# Redesigning a nanobody against a cupin domain, one replacement at a time

The target is a cupin type-2 domain-containing protein; the sequence here may be one domain of it. Cupins are built around a barrel of β-strands. The binder is a nanobody, a single antibody domain that recognizes its target mainly through three loops, CDR1 to CDR3.

Target sequence: MVKNLFSAIPAKLEQEAFNSLLEHNAVKIERIVSEGHTSPESGWYDQDLHEWVLIIQGEGHLEFEDGRIEKMKAGDHLNIPARVKHKVCWTDPNQKTIWLAVFYQD

Starting nanobody: QVQLQESGGGLVQAGGSLRLSCAASGTIPNIYGAGWYRQAPGKEREFVATIKRGGSTDYADSVKGRFTISRDNAKNTVYLQMNSLKPEDTAVYYCAVSDTPRYAGRDDLQYWGQGTQVTVSS

The predicted pose of the binder on its target:
Amino acid sequence: MVKNLFSAIPAKLEQEAFNSLLEHNAVKIERIVSEGHTSPESGWYDQDLHEWVLIIQGEGHLEFEDGRIEKMKAGDHLNIPARVKHKVCWTDPNQKTIWLAVFYQD
Amino acid sequence: QVQLQESGGGLVQAGGSLRLSCAASGTIPNIYGAGWYRQAPGKEREFVATIKRGGSTDYADSVKGRFTISRDNAKNTVYLQMNSLKPEDTAVYYCAVSDTPRYAGRDDLQYWGQGTQVTVSS
Repeated sequence: MVKNLFSAIPAKLEQEAFNSLLEHNAVKIERIVSEGHTSPESGWYDQDLHEWVLIIQGEGHLEFEDGRIEKMKAGDHLNIPARVKHKVCWTDPNQKTIWLAVFYQD
Repeated sequence: QVQLQESGGGLVQAGGSLRLSCAASGTIPNIYGAGWYRQAPGKEREFVATIKRGGSTDYADSVKGRFTISRDNAKNTVYLQMNSLKPEDTAVYYCAVSDTPRYAGRDDLQYWGQGTQVTVSS
């Protein structure tokens, strides 16, 4: 059945919403919805899968452990290699930001 | 519901070995992170080892070189090989797993087992 990335989004978000869209041995595809939310302050994501991420709608900023900040808006995409530490340091509080993430391995 | 079942605990003399197993069942399609924790009576639960889907491992200093964590993704099973056991390793051992690749620390594991007793006699 055809599904839509813009549907089933709660009007109010207490924190980022994560939804699995596809999961297979070599790949996971996930929708992330943010509205002013950032990653937990307790640490950096340190994933041993590669992550390709695209913004469908809105704006968000990724911070890397070396201090680099990548500012992304609708249409922008970025590949984050495995074990590259990162977190979301800002998302636009005035709109829903919709991210599409693809986790994959070599 | 995800359920975790530990096995392989028991009584062993100091210097001996045990292999713990943790089998995951239920609706979880993949284990992305897994770990072992232990709790001795009257003490707080402490970290022992973790393994990520890609094979990356981390160990508590007290077990490095003696314990090896491993996993079999086809069976959704996690193992802890414990060698050169000491009386201070006596504890209930718990396995824990994560169903997401995006976890940030040792304590980000969402599903926990009931525990298996390991007793090391001097």

Residues are numbered sequentially along each chain. All structures and binding changes below are a computational model's predictions; none was measured.

The target site combines strands and loops. Acidic residues (Glu23, Glu30, Asp46, Asp48, Glu51) lie among greasy and aromatic ones (Phe18, Tyr45, Leu49, Phe103), with the basic Lys28 and Arg83 nearby. In the starting pose, CDR1 met Glu23, CDR2 met the loop around Asp46 and Asp48, and CDR3 covered the greasy patch. Each step changed the working design, meaning the best one so far.

## Step 1: Pro101→Ile

Pro101 sat in CDR3, packed against the target's Lys28, Leu49 and Phe103. The replacement exchanged its compact ring for a branched, greasy side chain.

The variant strongly underperformed in silico, and the starting nanobody remained the working design. The model could not place Ile101 reliably, so its contacts are unknown. Loss of proline's rigidity is one possible reason.

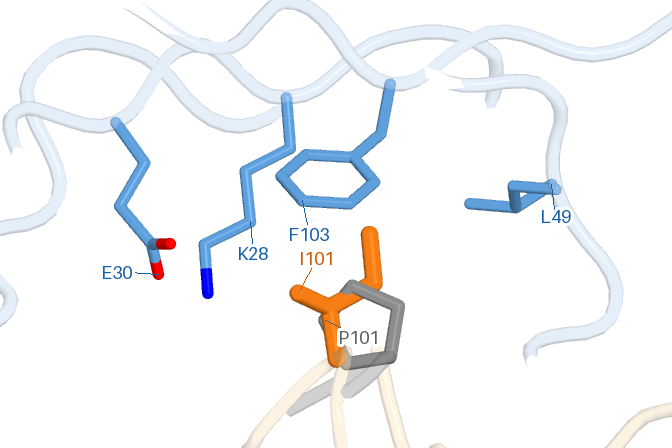
Close-up of Pro101→Ile, with the old side chain gray, the new one orange, and target residues Lys28, Glu30, Leu49 and Phe103 blue. Only one of the repeated predictions is pictured each time, with dashes for its possible hydrogen bonds; the description keeps to bonds found in a majority of the models.

## Step 2: Arg102→Leu

Arg102, also in CDR3, formed salt bridges with the target's Glu30 and Glu51 and packed on Phe18, Tyr45 and Phe103. Leucine is greasy too, but uncharged.

By the model, the variant was far less likely to bind, and the working design stood. No trustworthy position emerged for Leu102. Whatever its pose, leucine cannot form a salt bridge with either glutamate, which probably explains much of the loss.

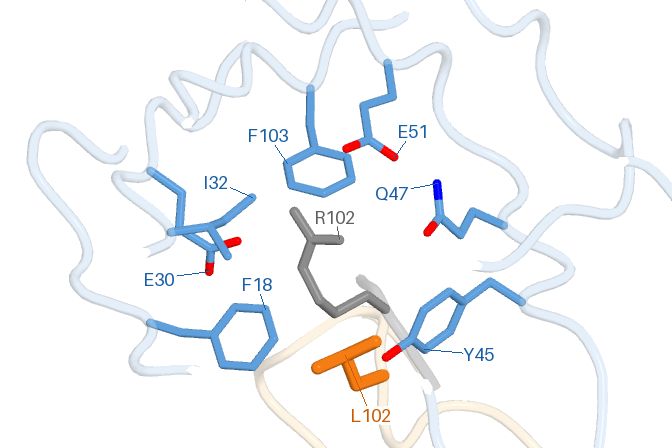
Close-up of Arg102→Leu, the variant laid onto the earlier design's pose, with target residues Phe18, Glu30, Ile32, Tyr45, Gln47, Glu51 and Phe103.

## Step 3: Gly55→Asp

Gly55 lay in CDR2, only just within reach of the target's Asp48. The replacement gave this bare position an acidic side chain.

It was predicted to be damaging, so the working design was kept. The new side chain's placement was uncertain, but a second negative charge near Asp48 would plausibly be repelled.

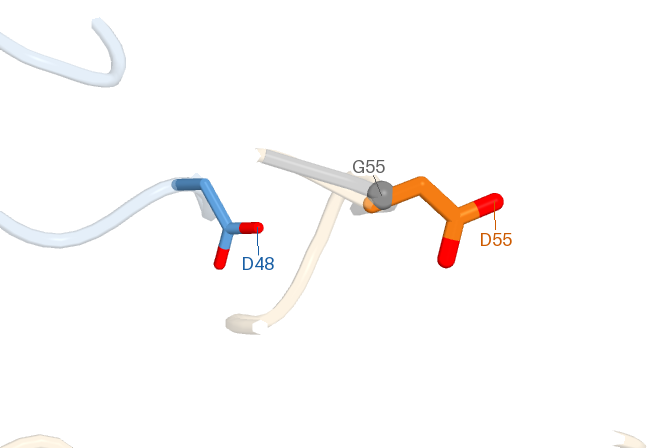
Close-up of Gly55→Asp, the variant laid onto the earlier design's pose, with target residue Asp48.

## Step 4: Asn30→Asp

In CDR1, Asn30 hydrogen-bonded to the target's Glu23 and packed against it. Aspartate is nearly the same size but carries a negative charge.

The variant was expected to be a weaker binder and was set aside. Asp30 had no dependable pose. Like charges facing each other at Glu23 are the likely problem.

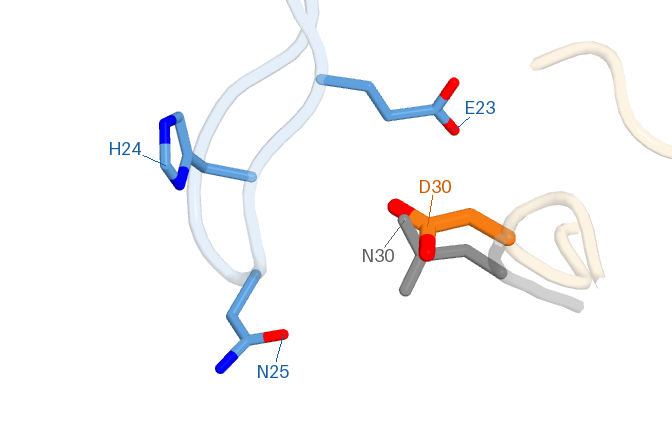
Close-up of Asn30→Asp, with target residues Glu23, His24 and Asn25.

## Step 5: Pro101→Phe

This step returned to Pro101 and its packing on the target's Lys28, Leu49 and Phe103, this time introducing a large aromatic ring.

The model again predicted a much weaker binder, leaving the working design unchanged. Phe101 could not be positioned with confidence. Its bulk may not fit, and it also lacks proline's rigidity.

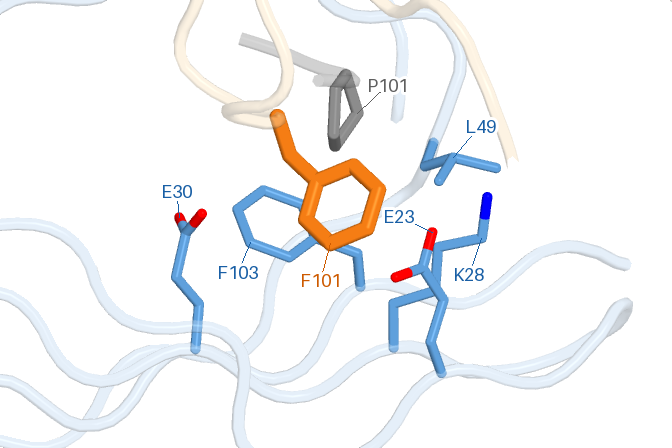
Close-up of Pro101→Phe, with target residues Glu23, Lys28, Glu30, Leu49 and Phe103.

## Step 6: Lys52→Arg

Lys52 in CDR2 formed a salt bridge with the target's Asp46, hydrogen-bonded to that residue's backbone and packed on Asp48. It also sat near Arg83, a like charge. Arginine keeps the positive charge on a larger, flatter group.

The variant outperformed its parent in silico and became the working design. Arg52 kept the earlier interactions and added packing on Asp46. Arginine's broader charged group probably suits this acidic loop better.

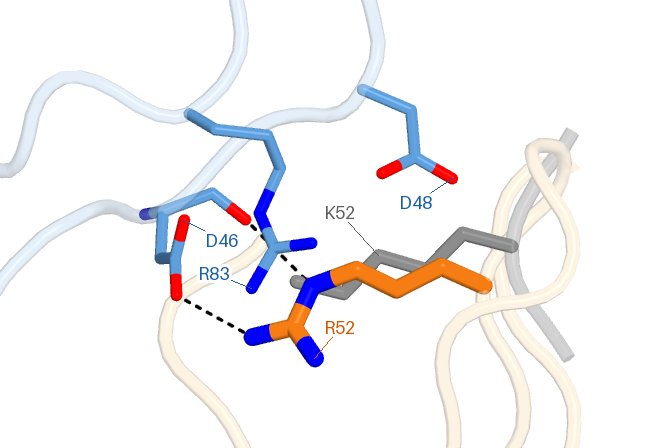
Close-up of Lys52→Arg, with target residues Asp46, Asp48 and Arg83.

## Step 7: Pro29→Arg

Pro29, in CDR1, packed on the target's Glu23. The replacement put a long, positively charged side chain there.

It was predicted to be advantageous, and the working design now carried both Arg52 and Arg29. Arg29 still packed on Glu23, while its side chain hydrogen-bonded to that residue's backbone and to His24. A positive charge beside an acidic residue is a plausible source of the gain.

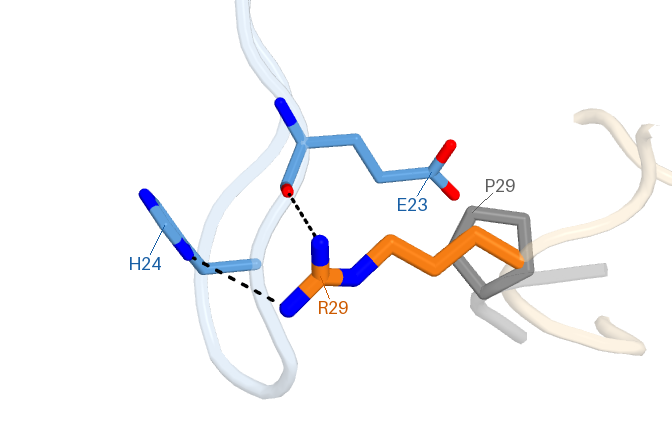
Close-up of Pro29→Arg, with target residues Glu23 and His24.

## Step 8: Arg52→Lys

With Arg29 present, position 52 was changed back to lysine. In the working design, Arg52 formed salt bridges with the target's Asp46 and Asp48, packed on both and on Arg83, and hydrogen-bonded to the backbone of Asp46.

The reversal underperformed in silico, so Arg52 stayed. Lys52 kept only its packing on Asp48, although the binder's Arg53 gained a hydrogen bond to Asn25. Lysine has the same charge but a smaller charged group, which may hold this loop less well.

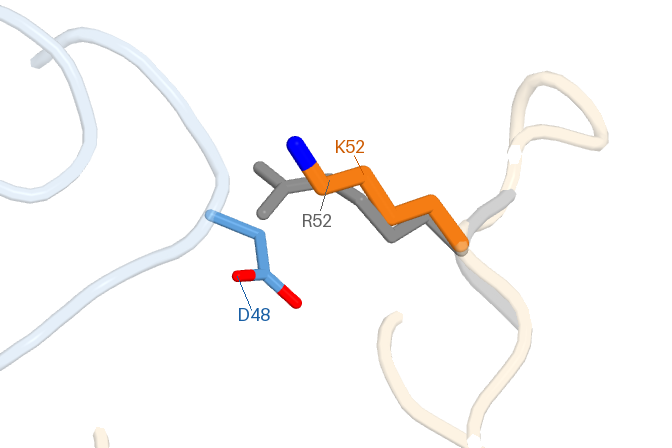
Close-up of Arg52→Lys, the old binder laid onto the new pose, with target residue Asp48.

## Step 9: Tyr32→Phe

Tyr32 in CDR1 hydrogen-bonded to the target's Glu23 and packed on Leu49. Phenylalanine keeps the ring but removes the hydroxyl.

By the model, the variant was less likely to bind, and Tyr32 was retained. Phe32 still packed on Leu49, but the hydrogen bond to Glu23 was gone. That missing polar contact is the simplest explanation.

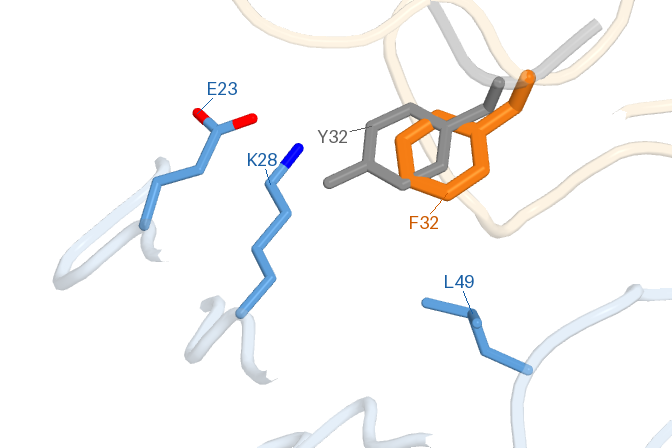
Close-up of Tyr32→Phe, with target residues Glu23, Lys28 and Leu49.

## Step 10: Pro101→Leu

Pro101 still packed on the target's Lys28, Leu49 and Phe103. Leucine offered a flexible, greasy alternative.

This replacement was predicted to be severely damaging and was not carried forward. Leu101 kept its packing on Leu49 and Phe103, lost Lys28 and made a backbone hydrogen bond to Gln47. Elsewhere, Arg52 lost its salt bridge and backbone hydrogen bond at Asp46. Greasiness alone evidently did not replace proline; its rigidity may matter.

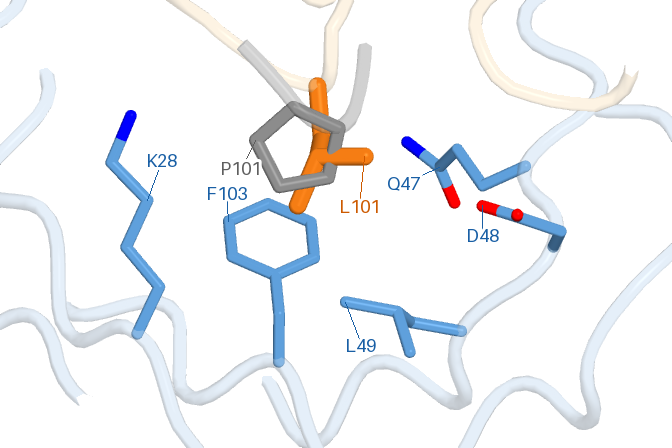
Close-up of Pro101→Leu, with target residues Lys28, Gln47, Asp48, Leu49 and Phe103.

## Step 11: Gly54→Ala

Gly54 in CDR2 made only marginal contact with the target's Asp48. Alanine added a single methyl group.

The replacement was predicted to be tolerated, with essentially no change, and the working design stayed as it was. Ala54 packed on Asp48 and made a backbone hydrogen bond to it, while Arg52 lost its salt bridge with the same residue. These opposing changes may have cancelled out.

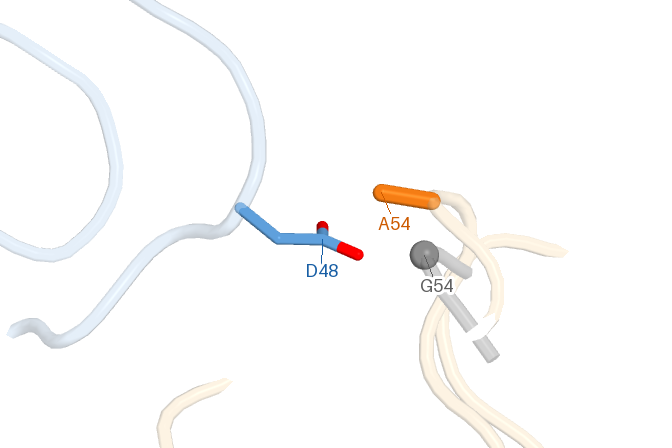
Close-up of Gly54→Ala, with target residue Asp48.

## Step 12: Tyr103→Ile

Tyr103 in CDR3 met the target's Asp46 through a hydrogen bond between the two backbones. Isoleucine replaced its aromatic side chain with a smaller, greasy one.

The model expected about equal binding, so Tyr103 was kept. The backbone hydrogen bond survived. Arg52 lost its salt bridge with Asp46, while Tyr32 gained packing on Glu23 and Lys28. The side chain at 103 seems to matter less than the backbone.

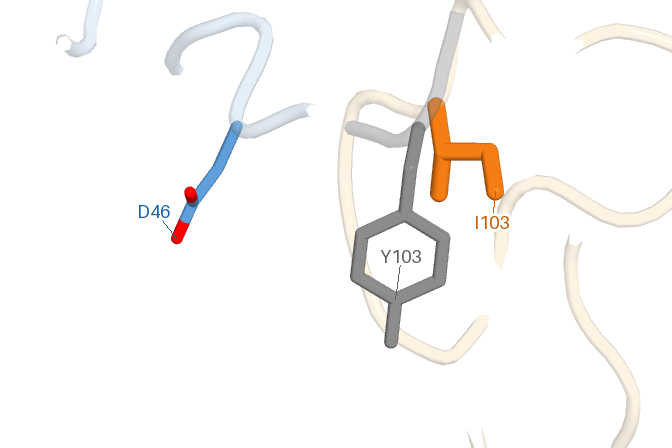
Close-up of Tyr103→Ile, with target residue Asp46.

## Step 13: Asn30→Asp, with Arg29 and Arg52 present

The replacement from step 4 was repeated in the newer working design, where Asn30 again hydrogen-bonded to the target's Glu23.

It was once more expected to be a weaker binder, and Asn30 remained. Asp30 lost the hydrogen bond and sat close to Glu23, a like charge. The neighboring Arg29 shifted toward His24 and Asn25, giving up its hydrogen bond to the backbone of Glu23. Repulsion fits both tests.

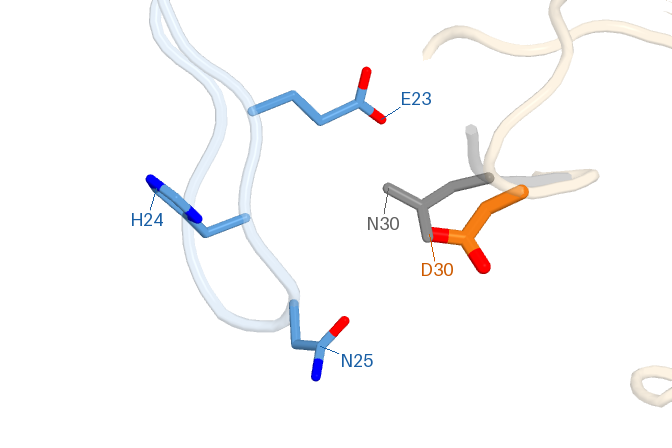
Close-up of Asn30→Asp in the newer working design, with target residues Glu23, His24 and Asn25.

## Step 14: Tyr32→Asp

Tyr32 still hydrogen-bonded to the target's Glu23 and packed on Leu49. Aspartate is smaller, acidic and without a ring.

The variant fell far behind the working design in silico and was dropped. Asp32 gained a salt bridge with Lys28 but lost the packing on Leu49 and lay near the like-charged Glu23. One favorable charge pair apparently could not make up for the missing ring and hydrogen bond.

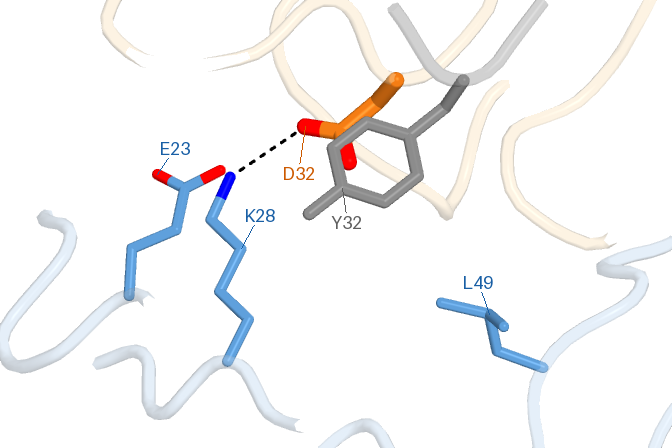
Close-up of Tyr32→Asp, with target residues Glu23, Lys28 and Leu49.

## Step 15: Arg29→Trp

Arg29 packed on the target's Glu23 and hydrogen-bonded to its backbone and to His24. Tryptophan replaced the charge with a large aromatic surface.

It was predicted to be damaging, and Arg29 was kept. Trp29 packed on Glu23 and His24 but formed neither hydrogen bond, and Arg52 lost its salt bridge with Asp46. Beside Glu23, positive charge seems more useful than added bulk.

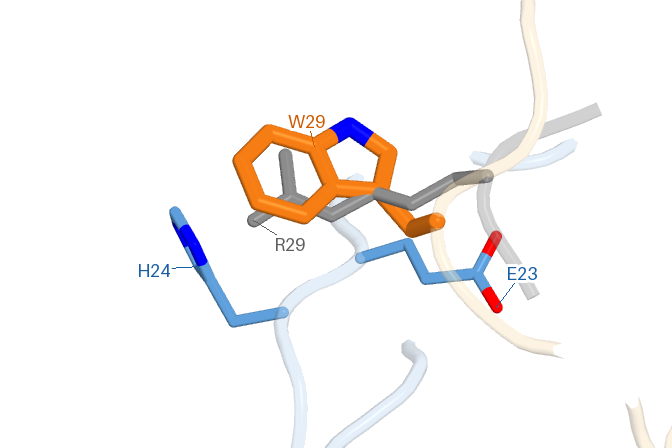
Close-up of Arg29→Trp, with target residues Glu23 and His24.

## Step 16: Thr100→Arg

Thr100 in CDR3 came only marginally close to the target's Lys28 and Glu30. Arginine is much longer and positively charged.

The variant was expected to be a stronger binder and became the working design. Arg100 packed on Phe18. Nearby, Arg102 gave up its packing on Phe18 and its salt bridge with Glu30, but gained packing on Glu51. The longer side chain's reach to Phe18 may explain the improvement, though the mixed contacts leave room for doubt.

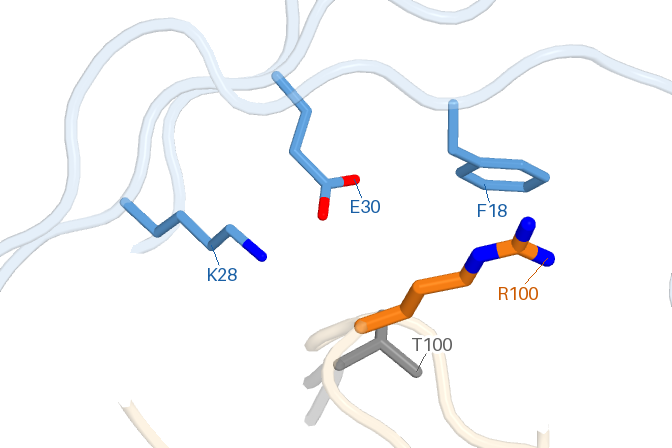
Close-up of Thr100→Arg, with target residues Phe18, Lys28 and Glu30.

## The final design

The best design overall was the one from step 16, combining Pro29→Arg, Lys52→Arg and Thr100→Arg. It was predicted to be a far stronger binder than the starting nanobody, with a confidently modelled interface.

Final sequence: QVQLQESGGGLVQAGGSLRLSCAASGTIRNIYGAGWYRQAPGKEREFVATIRRGGSTDYADSVKGRFTISRDNAKNTVYLQMNSLKPEDTAVYYCAVSDRPRYAGRDDLQYWGQGTQVTVSS

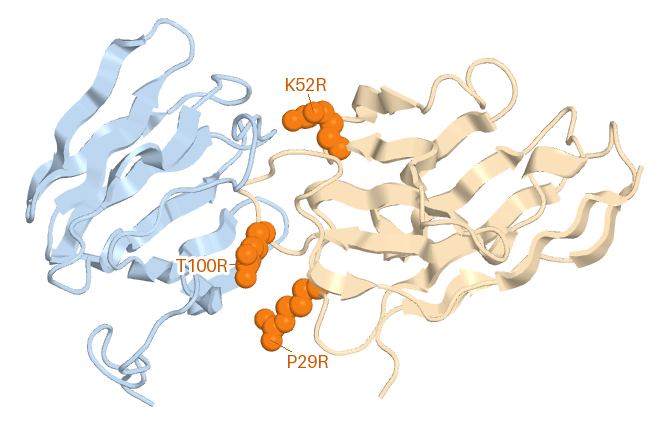
The whole final complex, with the target pale blue, the binder pale orange, and the side chains that differ from the start shown as orange spheres.

## What this target wants from a binder

The predictions favor positive side chains around the target's acidic residues. At binder position 52, arginine was preferred to lysine in both tests, facing Asp46 and Asp48. At 29, arginine was preferred to proline and tryptophan beside Glu23. At 102, arginine pairs with Glu51, and leucine was a poor substitute. Arginine at 100 also helped, perhaps by reaching Phe18.

Other positions need a particular shape or polarity. Position 32 favors tyrosine, whose ring packs on Leu49 while its hydroxyl allows a hydrogen bond to Glu23. Position 30 favors neutral, polar asparagine. Position 101 favors proline: isoleucine, phenylalanine and leucine all did much worse, though the cause is less certain than the pattern. Positions 54 and 103 tolerated the single change tried at each.

The predictions advise against adding acidic side chains near Glu23 or Asp48, as at positions 30, 32 and 55, and against trading a polar or charged contact for greasy surface alone.